Q: What is the target, and where is its binding site?

A: It is a ComEA family DNA-binding protein from Actinomycetes, possibly just one domain of it. The site is mostly loop, flanked by helices, and mixes arginines with glycines, threonines and hydrophobic residues. All structures and binding outcomes here are computed predictions, not measurements.

Q: The target sequence is: MPPVTSSAAPVTPGAATGTGGQTPAGEIVVDVAGKVRRPGIVTLPAGSRVHEAIRAAGGLRPGATTAGLNLARRLVDGEQVVVGRPPAPTGQAPSGGATGGQDAMVDLNTATLEQLDGLPGVGPVLAQRILDYRTEHGGFRNVAQLKNVSGIGPSRFADLEPKVRV

The starting design, a 73-residue minibinder, is: SGPWNELKEYARRFFEKRGKSEEDYYVFILNVELALDESEEFFKEMLREYLDYYDGSEKDFKFFLRMWKKIRQ

The two are predicted to dock like this:
Amino acid sequence: MPPVTSSAAPVTPGAATGTGGQTPAGEIVVDVAGKVRRPGIVTLPAGSRVHEAIRAAGGLRPGATTAGLNLARRLVDGEQVVVGRPPAPTGQAPSGGATGGQDAMVDLNTATLEQLDGLPGVGPVLAQRILDYRTEHGGFRNVAQLKNVSGIGPSRFADLEPKVRV
Amino acid sequence: SGPWNELKEYARRFFEKRGKSEEDYYVFILNVELALDESEEFFKEMLREYLDYYDGSEKDFKFFLRMWKKIRQ
Repeated sequence: MPPVTSSAAPVTPGAATGTGGQTPAGEIVVDVAGKVRRPGIVTLPAGSRVHEAIRAAGGLRPGATTAGLNLARRLVDGEQVVVGRPPAPTGQAPSGGATGGQDAMVDLNTATLEQLDGLPGVGPVLAQRILDYRTEHGGFRNVAQLKNVSGIGPSRFADLEPKVRV
Repeated sequence: SGPWNELKEYARRFFEKRGKSEEDYYVFILNVELALDESEEFFKEMLREYLDYYDGSEKDFKFFLRMWKKIRQ
């Protein structure tokens, strides 16, 4: 429960932050990044969905992808919507803190066998297959290419996607 | 609606002619949809960016703008 609420709807803008009750309809603030026309902070009514944030950011730029975005999903105050990248389950770049932070994502193009072996659902055999794919194809160009590795189906990919990057 | 279908068919041919993916088409159509709640200026700016990126012509611009206006009515 954040000590700072969005502009809570039952109180006018500028109301003191409070966390003791439900937050009625109000405004949320999200950061829209990536292949949008006007990246940056947008303020939207609470209950707004991802596509409304994209529209407020000027729409999608050419070459964007919505793969991995649920355009109908309701936004969470303070989240980041990133367009044109493989989806991350986080709306914000995980800044690995020294304390309590271990959201460091494994880079598929530089990861060691040991790092890959540490991923959920990945053992030594699968880790080696990932390395073999990397070698054969000159690296990974996007995270979705993990699905081309034998042994990585939709369920395992869903588990891996939030933990890896290119 | 008729104008919406006409716009989509034209856009599909536009991207197909340029060897672009189904996703390029889908993203463009999504933008057209989003623009229906925005100003004509918003749509024109977005449309110019897309046509510049995909080497579209003034004929393409006029067509998309005409159809968008009909849909929006």

Each round mutates the best design so far and is compared with it. What do the binder mutations E23Y and M46R do in round 1?

A: They give a far poorer predicted binder. Binder E23, on helix 2, starts out hydrogen bonded to target T65 and the backbone of T66, while M46, on helix 3, only grazes target R37. The variant has no reliable pose. Losing those bonds or putting a positive charge beside R37 could each be responsible.

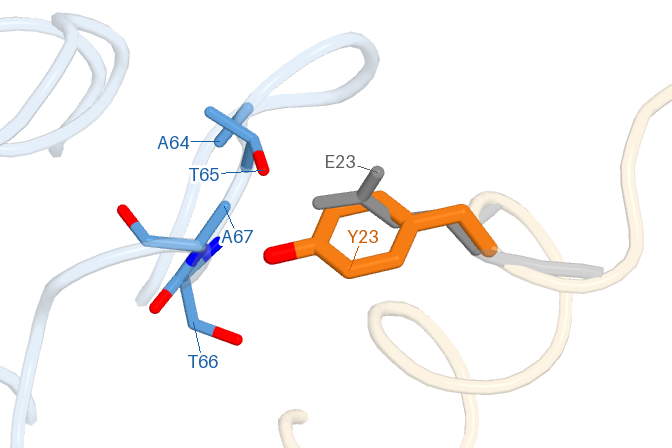
E23Y, overlaid on the earlier pose near target T65 and T66, with the old side chain gray, the new one orange and the target blue. Only one of the repeated predictions is pictured each time, with dashes for its possible hydrogen bonds; only those that persist from model to model count as bonds in the text.

Q: What about E23D with N31L in round 2?

A: This pair also underperforms badly in silico. Binder N31, on helix 2, lies against target G59 and L60 and hydrogen bonds to the L60 backbone. A leucine side chain cannot make that bond, and aspartate may be too short to replace E23. No dependable pose emerges to test either idea.

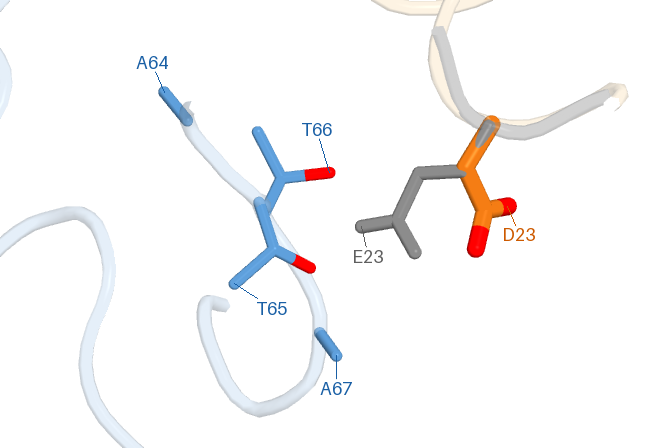
E23D, overlaid on the earlier pose near target T65 and T66.

Q: Round 3 is M46W alone. How does it fare?

A: It is expected to reduce affinity sharply. Although methionine hardly touches target R37, tryptophan leaves the model unable to place the binder with confidence. The rigid ring may crowd the interface or disturb the binder's own packing.

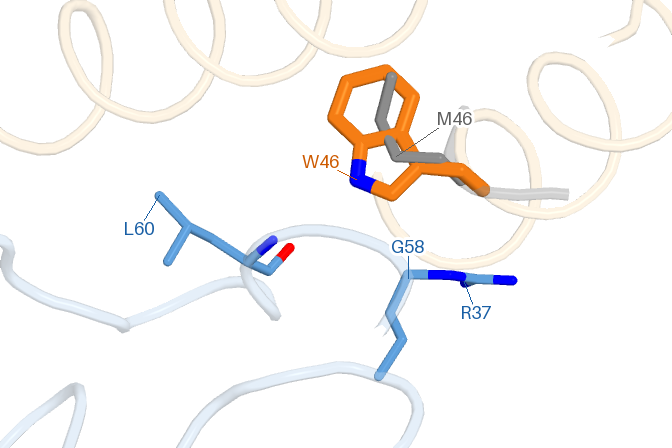
M46W, overlaid on the earlier pose near target R37, G58 and L60.

Q: And Y53E in round 4?

A: Predicted binding is about the same, and the mutation is not kept. Glutamate on helix 3 rests against target P62 as tyrosine does, and binder Y54 gains a hydrogen bond to the target G63 backbone. Position 53 appears not to need a ring.

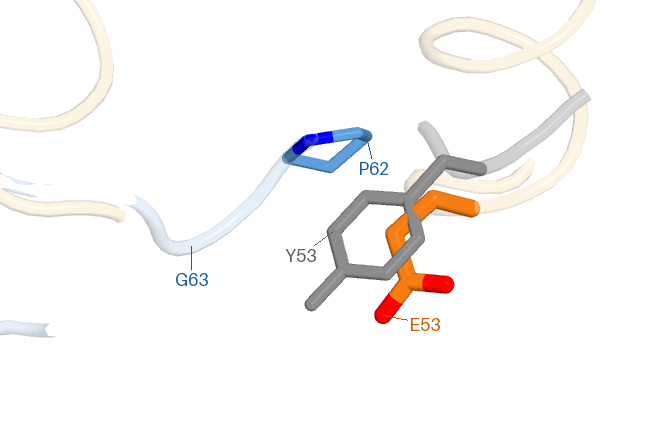
Y53E beside target P62 and G63.

Q: Round 5 pairs E23R with L30I. What happens?

A: The variant is a poorer predicted binder. Arginine still lies against target T65 but loses both of glutamate's hydrogen bonds. Isoleucine, on helix 2, keeps leucine's contacts with target L60 and L71. The missing bonds are the more visible cause, though isoleucine's different shape could contribute.

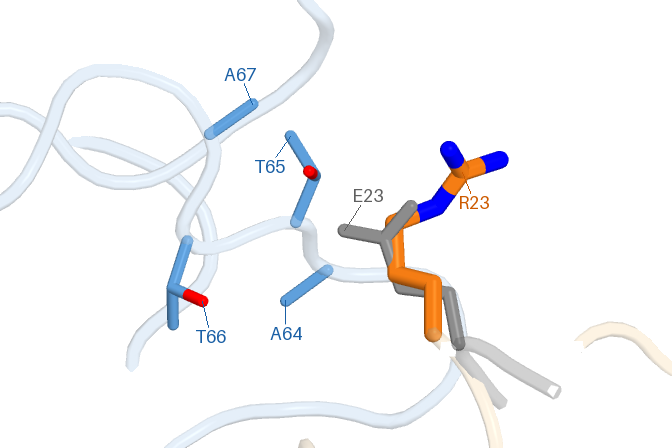
E23R beside target T65 and T66.

Q: How do E45D and Y50F do in round 6?

A: They outperform the starting design in silico, and both are carried forward. On helix 3, the shorter D45 gives up a salt bridge to target R37. F50 loses tyrosine's hydrogen bonds to the backbone of target L60 and R61, but keeps packing against R61 and P62 and adds L60. A wholly nonpolar ring may suit that surface, although neither mutation can be credited alone.

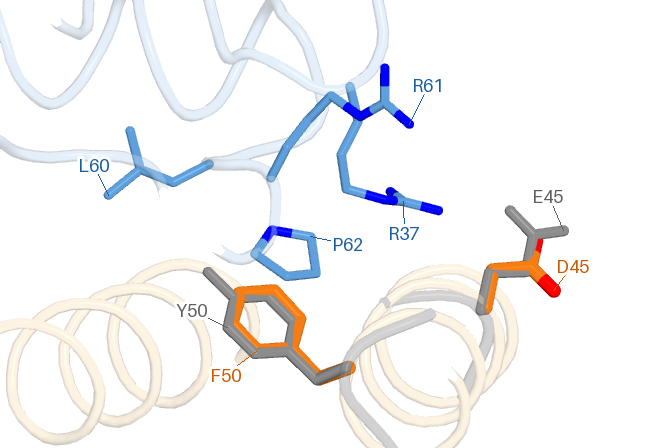
Y50F and E45D with target R37, L60, R61 and P62.

Q: What does D45W do in round 7?

A: A large reduction in affinity is expected. Tryptophan packs against target R37, and binder E23, Y26 and Y53 pick up contacts. However, binder N31 loses its packing on target G59, and binder D37 and E38 lose theirs on target R55. The bulky ring may gain its contact at the expense of the fit elsewhere.

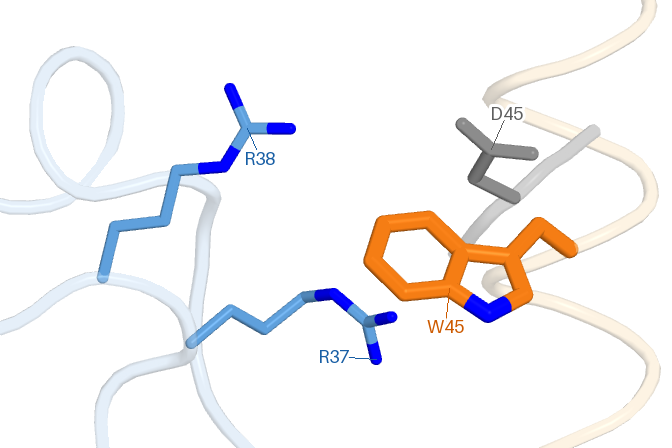
D45W beside target R37 and R38.

Q: And E49V in round 8?

A: It underperforms in silico. Binder E49, on helix 3, forms salt bridges with both target R37 and R61, and packs against R37 and P62. Valine retains only the P62 contact. A short, neutral side chain cannot pair with either arginine, which probably explains the decline.

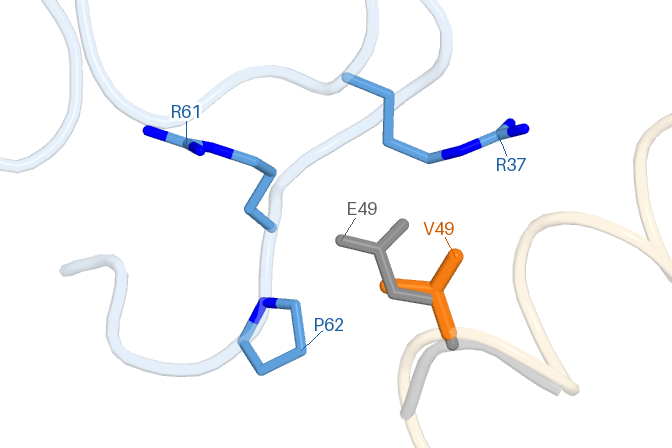
E49V with target R37, R61 and P62.

Q: Round 9 combines N31D and Y54L. What is the result?

A: A much poorer predicted binder. D31 preserves asparagine's contacts, including the hydrogen bond to the target L60 backbone. Leucine at binder position 54, on helix 3, loses tyrosine's hold on target P62, and binder F50 slips off L60. Lost ring packing may be the cause, but so may a new charge close to the target's backbone.

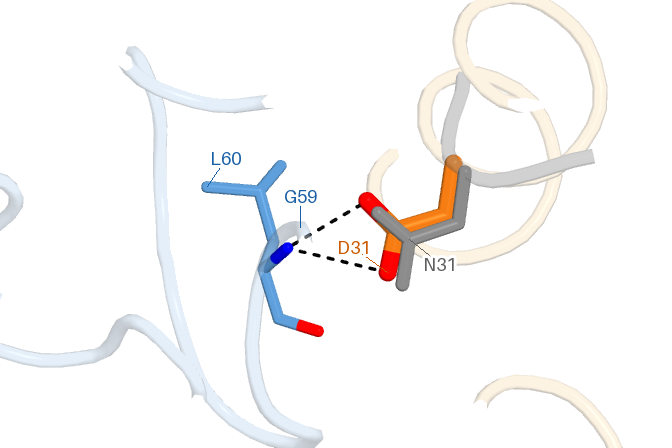
N31D beside target G59 and L60.

Q: What about Y26D and V27I in round 10?

A: These helix 2 mutations are expected to reduce affinity. Binder Y26 rests on target T66, whereas aspartate finds no stable partner. Isoleucine extends valine's contact with target L60 to A64 and T65, but binder D37 stops packing on target R55. The wider reach at position 27 seems not to offset the losses.

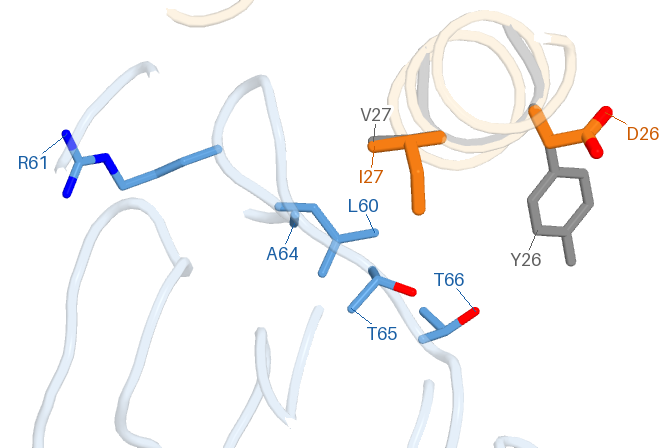
V27I and Y26D near target L60, A64, T65 and T66, with the old binder overlaid on the new pose.

Q: Round 11 tries M46W with F50L. How does that go?

A: It underperforms by a wide margin in silico, with no trustworthy pose. In the best design so far, binder M46 packs against target R37, and F50 covers L60, R61 and P62. M46W alone has the same effect in round 3, so this says little about leucine at position 50.

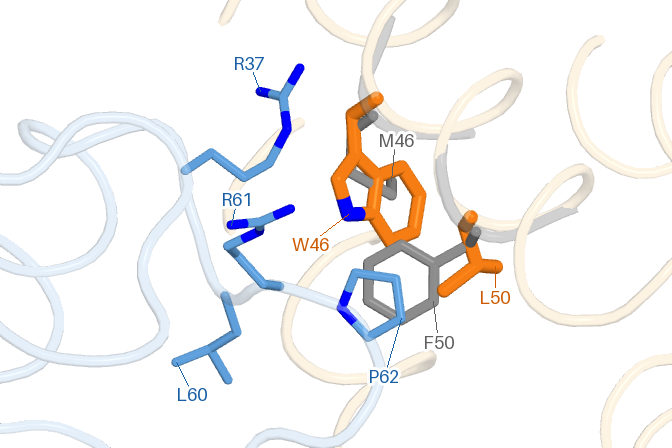
F50L and M46W, overlaid on the earlier pose near target R37, L60, R61 and P62.

Q: And E23S with F50D in round 12?

A: Affinity is expected to fall steeply. Serine only brushes target A64 and T65, without glutamate's hydrogen bonds. D50 gains a salt bridge to target R37 but abandons the ring's packing on L60, R61 and P62. Binder N31 and D37 also lose packing contacts. One new charge pair apparently cannot replace all this.

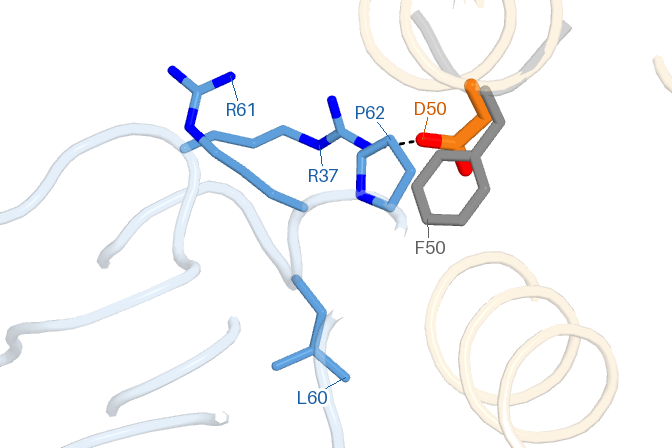
F50D with target R37, L60, R61 and P62.

Q: What do E23R and F50M give in round 13?

A: A poorer predicted binder. Arginine touches target T65 and P86 but again lacks the hydrogen bonds. Methionine keeps only target P62 of phenylalanine's three partners, and binder N31 loses target G59. A flexible chain may cover this loop less well than a flat ring, though the two effects cannot be separated.

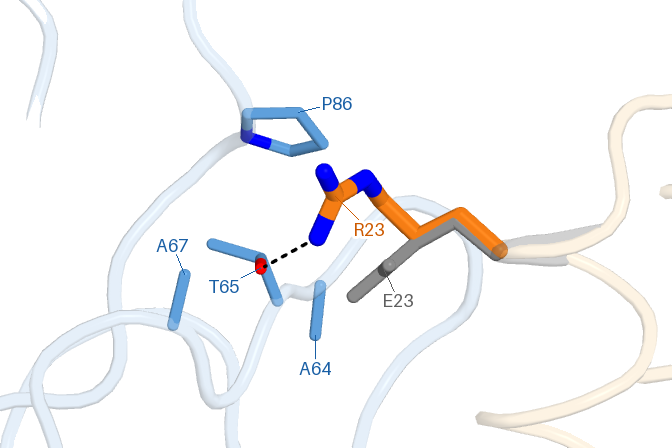
E23R near target T65 and P86, with the old binder overlaid on the new pose.

Q: Round 14 brings F42D and D45E. What follows?

A: The pair underperforms in silico. E45 restores the salt bridge to target R37, but aspartate at position 42, on helix 3, loses phenylalanine's contact with target G58. Binder E38 also loses its salt bridge to target R55, and binder D37 and E49 lose packing. Glycine leaves the backbone exposed for a ring to lie on, so removing the ring may loosen this whole region.

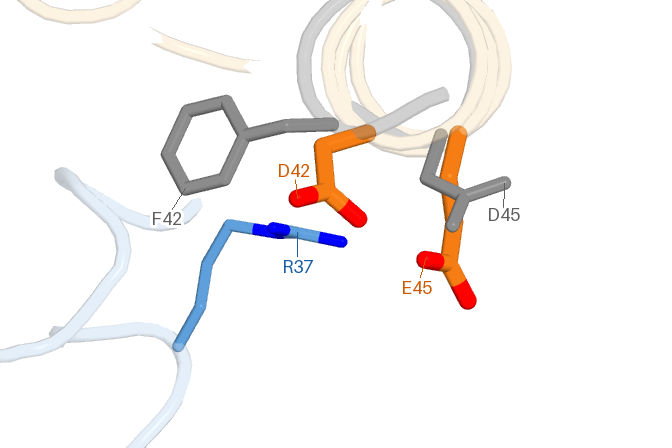
F42D and D45E near target R37, with the old binder overlaid on the new pose.

Q: What does E38K do in round 15?

A: It is expected to reduce affinity. Binder E38, in the loop between helices 2 and 3, packs against target R55 and forms a salt bridge with it. Lysine scarcely touches R55, probably because like charges repel. Binder D37 and E49 also lose packing on their arginines, while Y53 gains a contact with target G63.

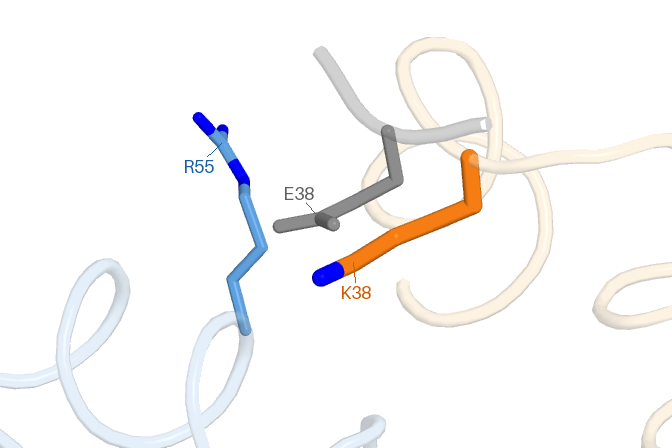
E38K beside target R55.

Q: And F42Y in round 16?

A: It makes a better predicted binder and is carried forward. The ring still lies on target G58, and the tyrosine now hydrogen bonds to the backbone of target R55, G58 and G59. The pose shifts, and the backbone of binder D45 gains a hydrogen bond to target R37. The added hydroxyl is the only change, and it probably helps by gripping exposed backbone without sacrificing packing.

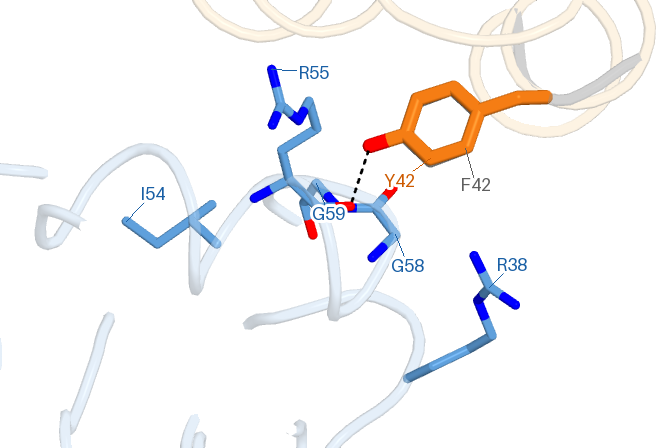
F42Y near target R55, G58 and G59, with the old binder overlaid on the new pose.

Q: How do V27G and L34M fare in round 17?

A: They underperform heavily in silico. Binder V27 packs against target L60 and A64, whereas glycine barely reaches L60. Methionine, also on helix 2, keeps leucine's contact with target R55 and adds I54. The pose moves, and binder E23 loses its hold on target T65 and T66. Glycine may leave a gap and weaken the helix, though methionine could share responsibility.

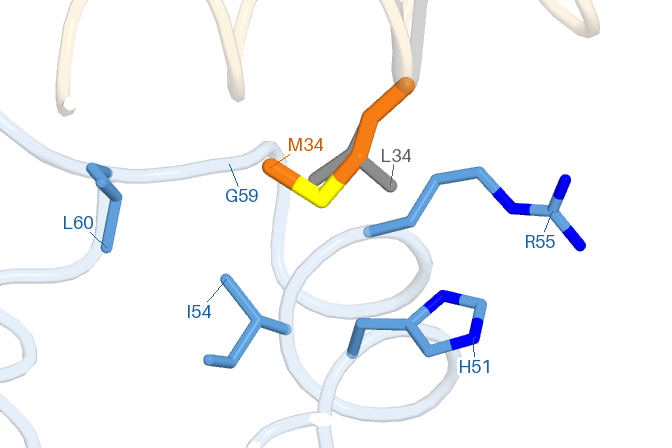
L34M near target I54 and R55, with the old binder overlaid on the new pose.

Q: Round 18 applies Y53E to the best design so far. What happens?

A: It performs about equally in silico and is not kept. As in round 4, glutamate takes over tyrosine's contact with target P62, so the tolerance holds in both backgrounds.

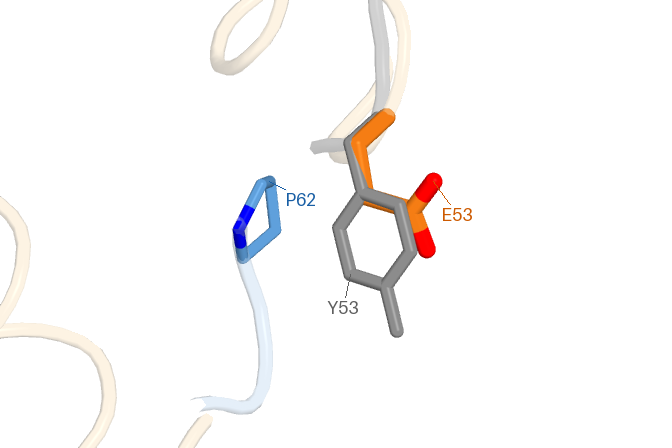
Y53E beside target P62.

Q: What about Y42Q with Y53I in round 19?

A: The variant is a far poorer predicted binder. Glutamine makes no lasting target contact, giving up tyrosine's backbone hydrogen bonds and its packing on target G58. Isoleucine still touches target P62, but the pose shifts and binder F50 loses target L60. Since position 53 tolerates glutamate, Y42Q is the likelier cause, though it is not tested alone.

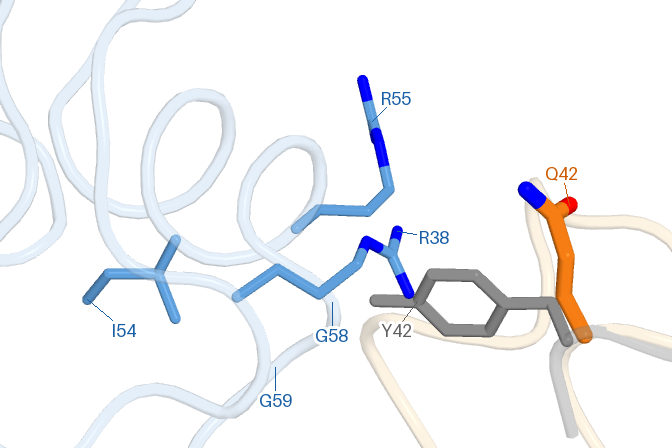
Y42Q near target R55, G58 and G59.

Q: Which design is best overall?

A: The one from round 16, carrying F42Y, E45D and Y50F. It is a far better predicted binder than the start, with a confidently modelled interface. Its sequence is: SGPWNELKEYARRFFEKRGKSEEDYYVFILNVELALDESEEYFKDMLREFLDYYDGSEKDFKFFLRMWKKIRQ

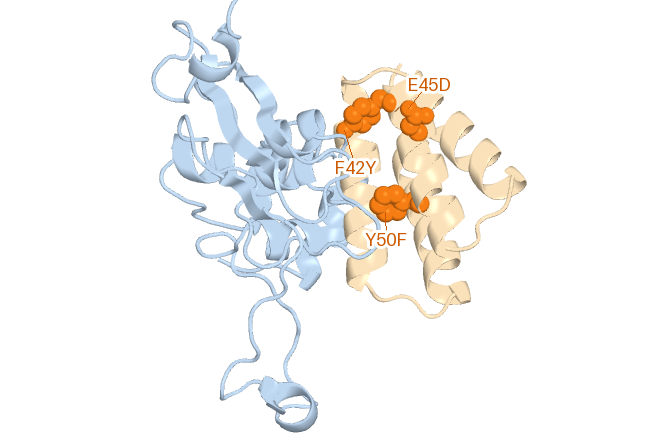
The whole final complex, with the target pale blue, the binder pale orange and the side chains that differ from the start as orange spheres.

Q: What does this target want from a binder?

A: The predictions favor rings laid along the target's G58 to P62 loop. The clearest case is tyrosine at binder position 42, which both packs and hydrogen bonds to backbone. Phenylalanine at 50 and tyrosine at 54 also appear well suited, though their mutations all come in pairs.

They also favor acids facing the target's arginines: binder E38, alongside D37, at target R55, and binder E49 at target R37 and R61. The salt bridge from position 45 appears dispensable, and position 53 accepts tyrosine or glutamate.

On helix 2, paired mutations suggest keeping E23 for hydrogen bonds to target T65 and T66, N31 for the L60 backbone, Y26 against T66, and hydrophobic side chains at 27, 30 and 34. The final model also places binder K8, Y26, L30 and E33 against target residues between D117 and V125, but no round isolates those contacts.

The predictions disfavor tryptophan at 45 or 46, lysine at 38 and valine at 49. Combinations that put glycine at 27, replace E23, or remove the ring at 42 or 50 also lower predicted affinity, even when they gain a contact elsewhere.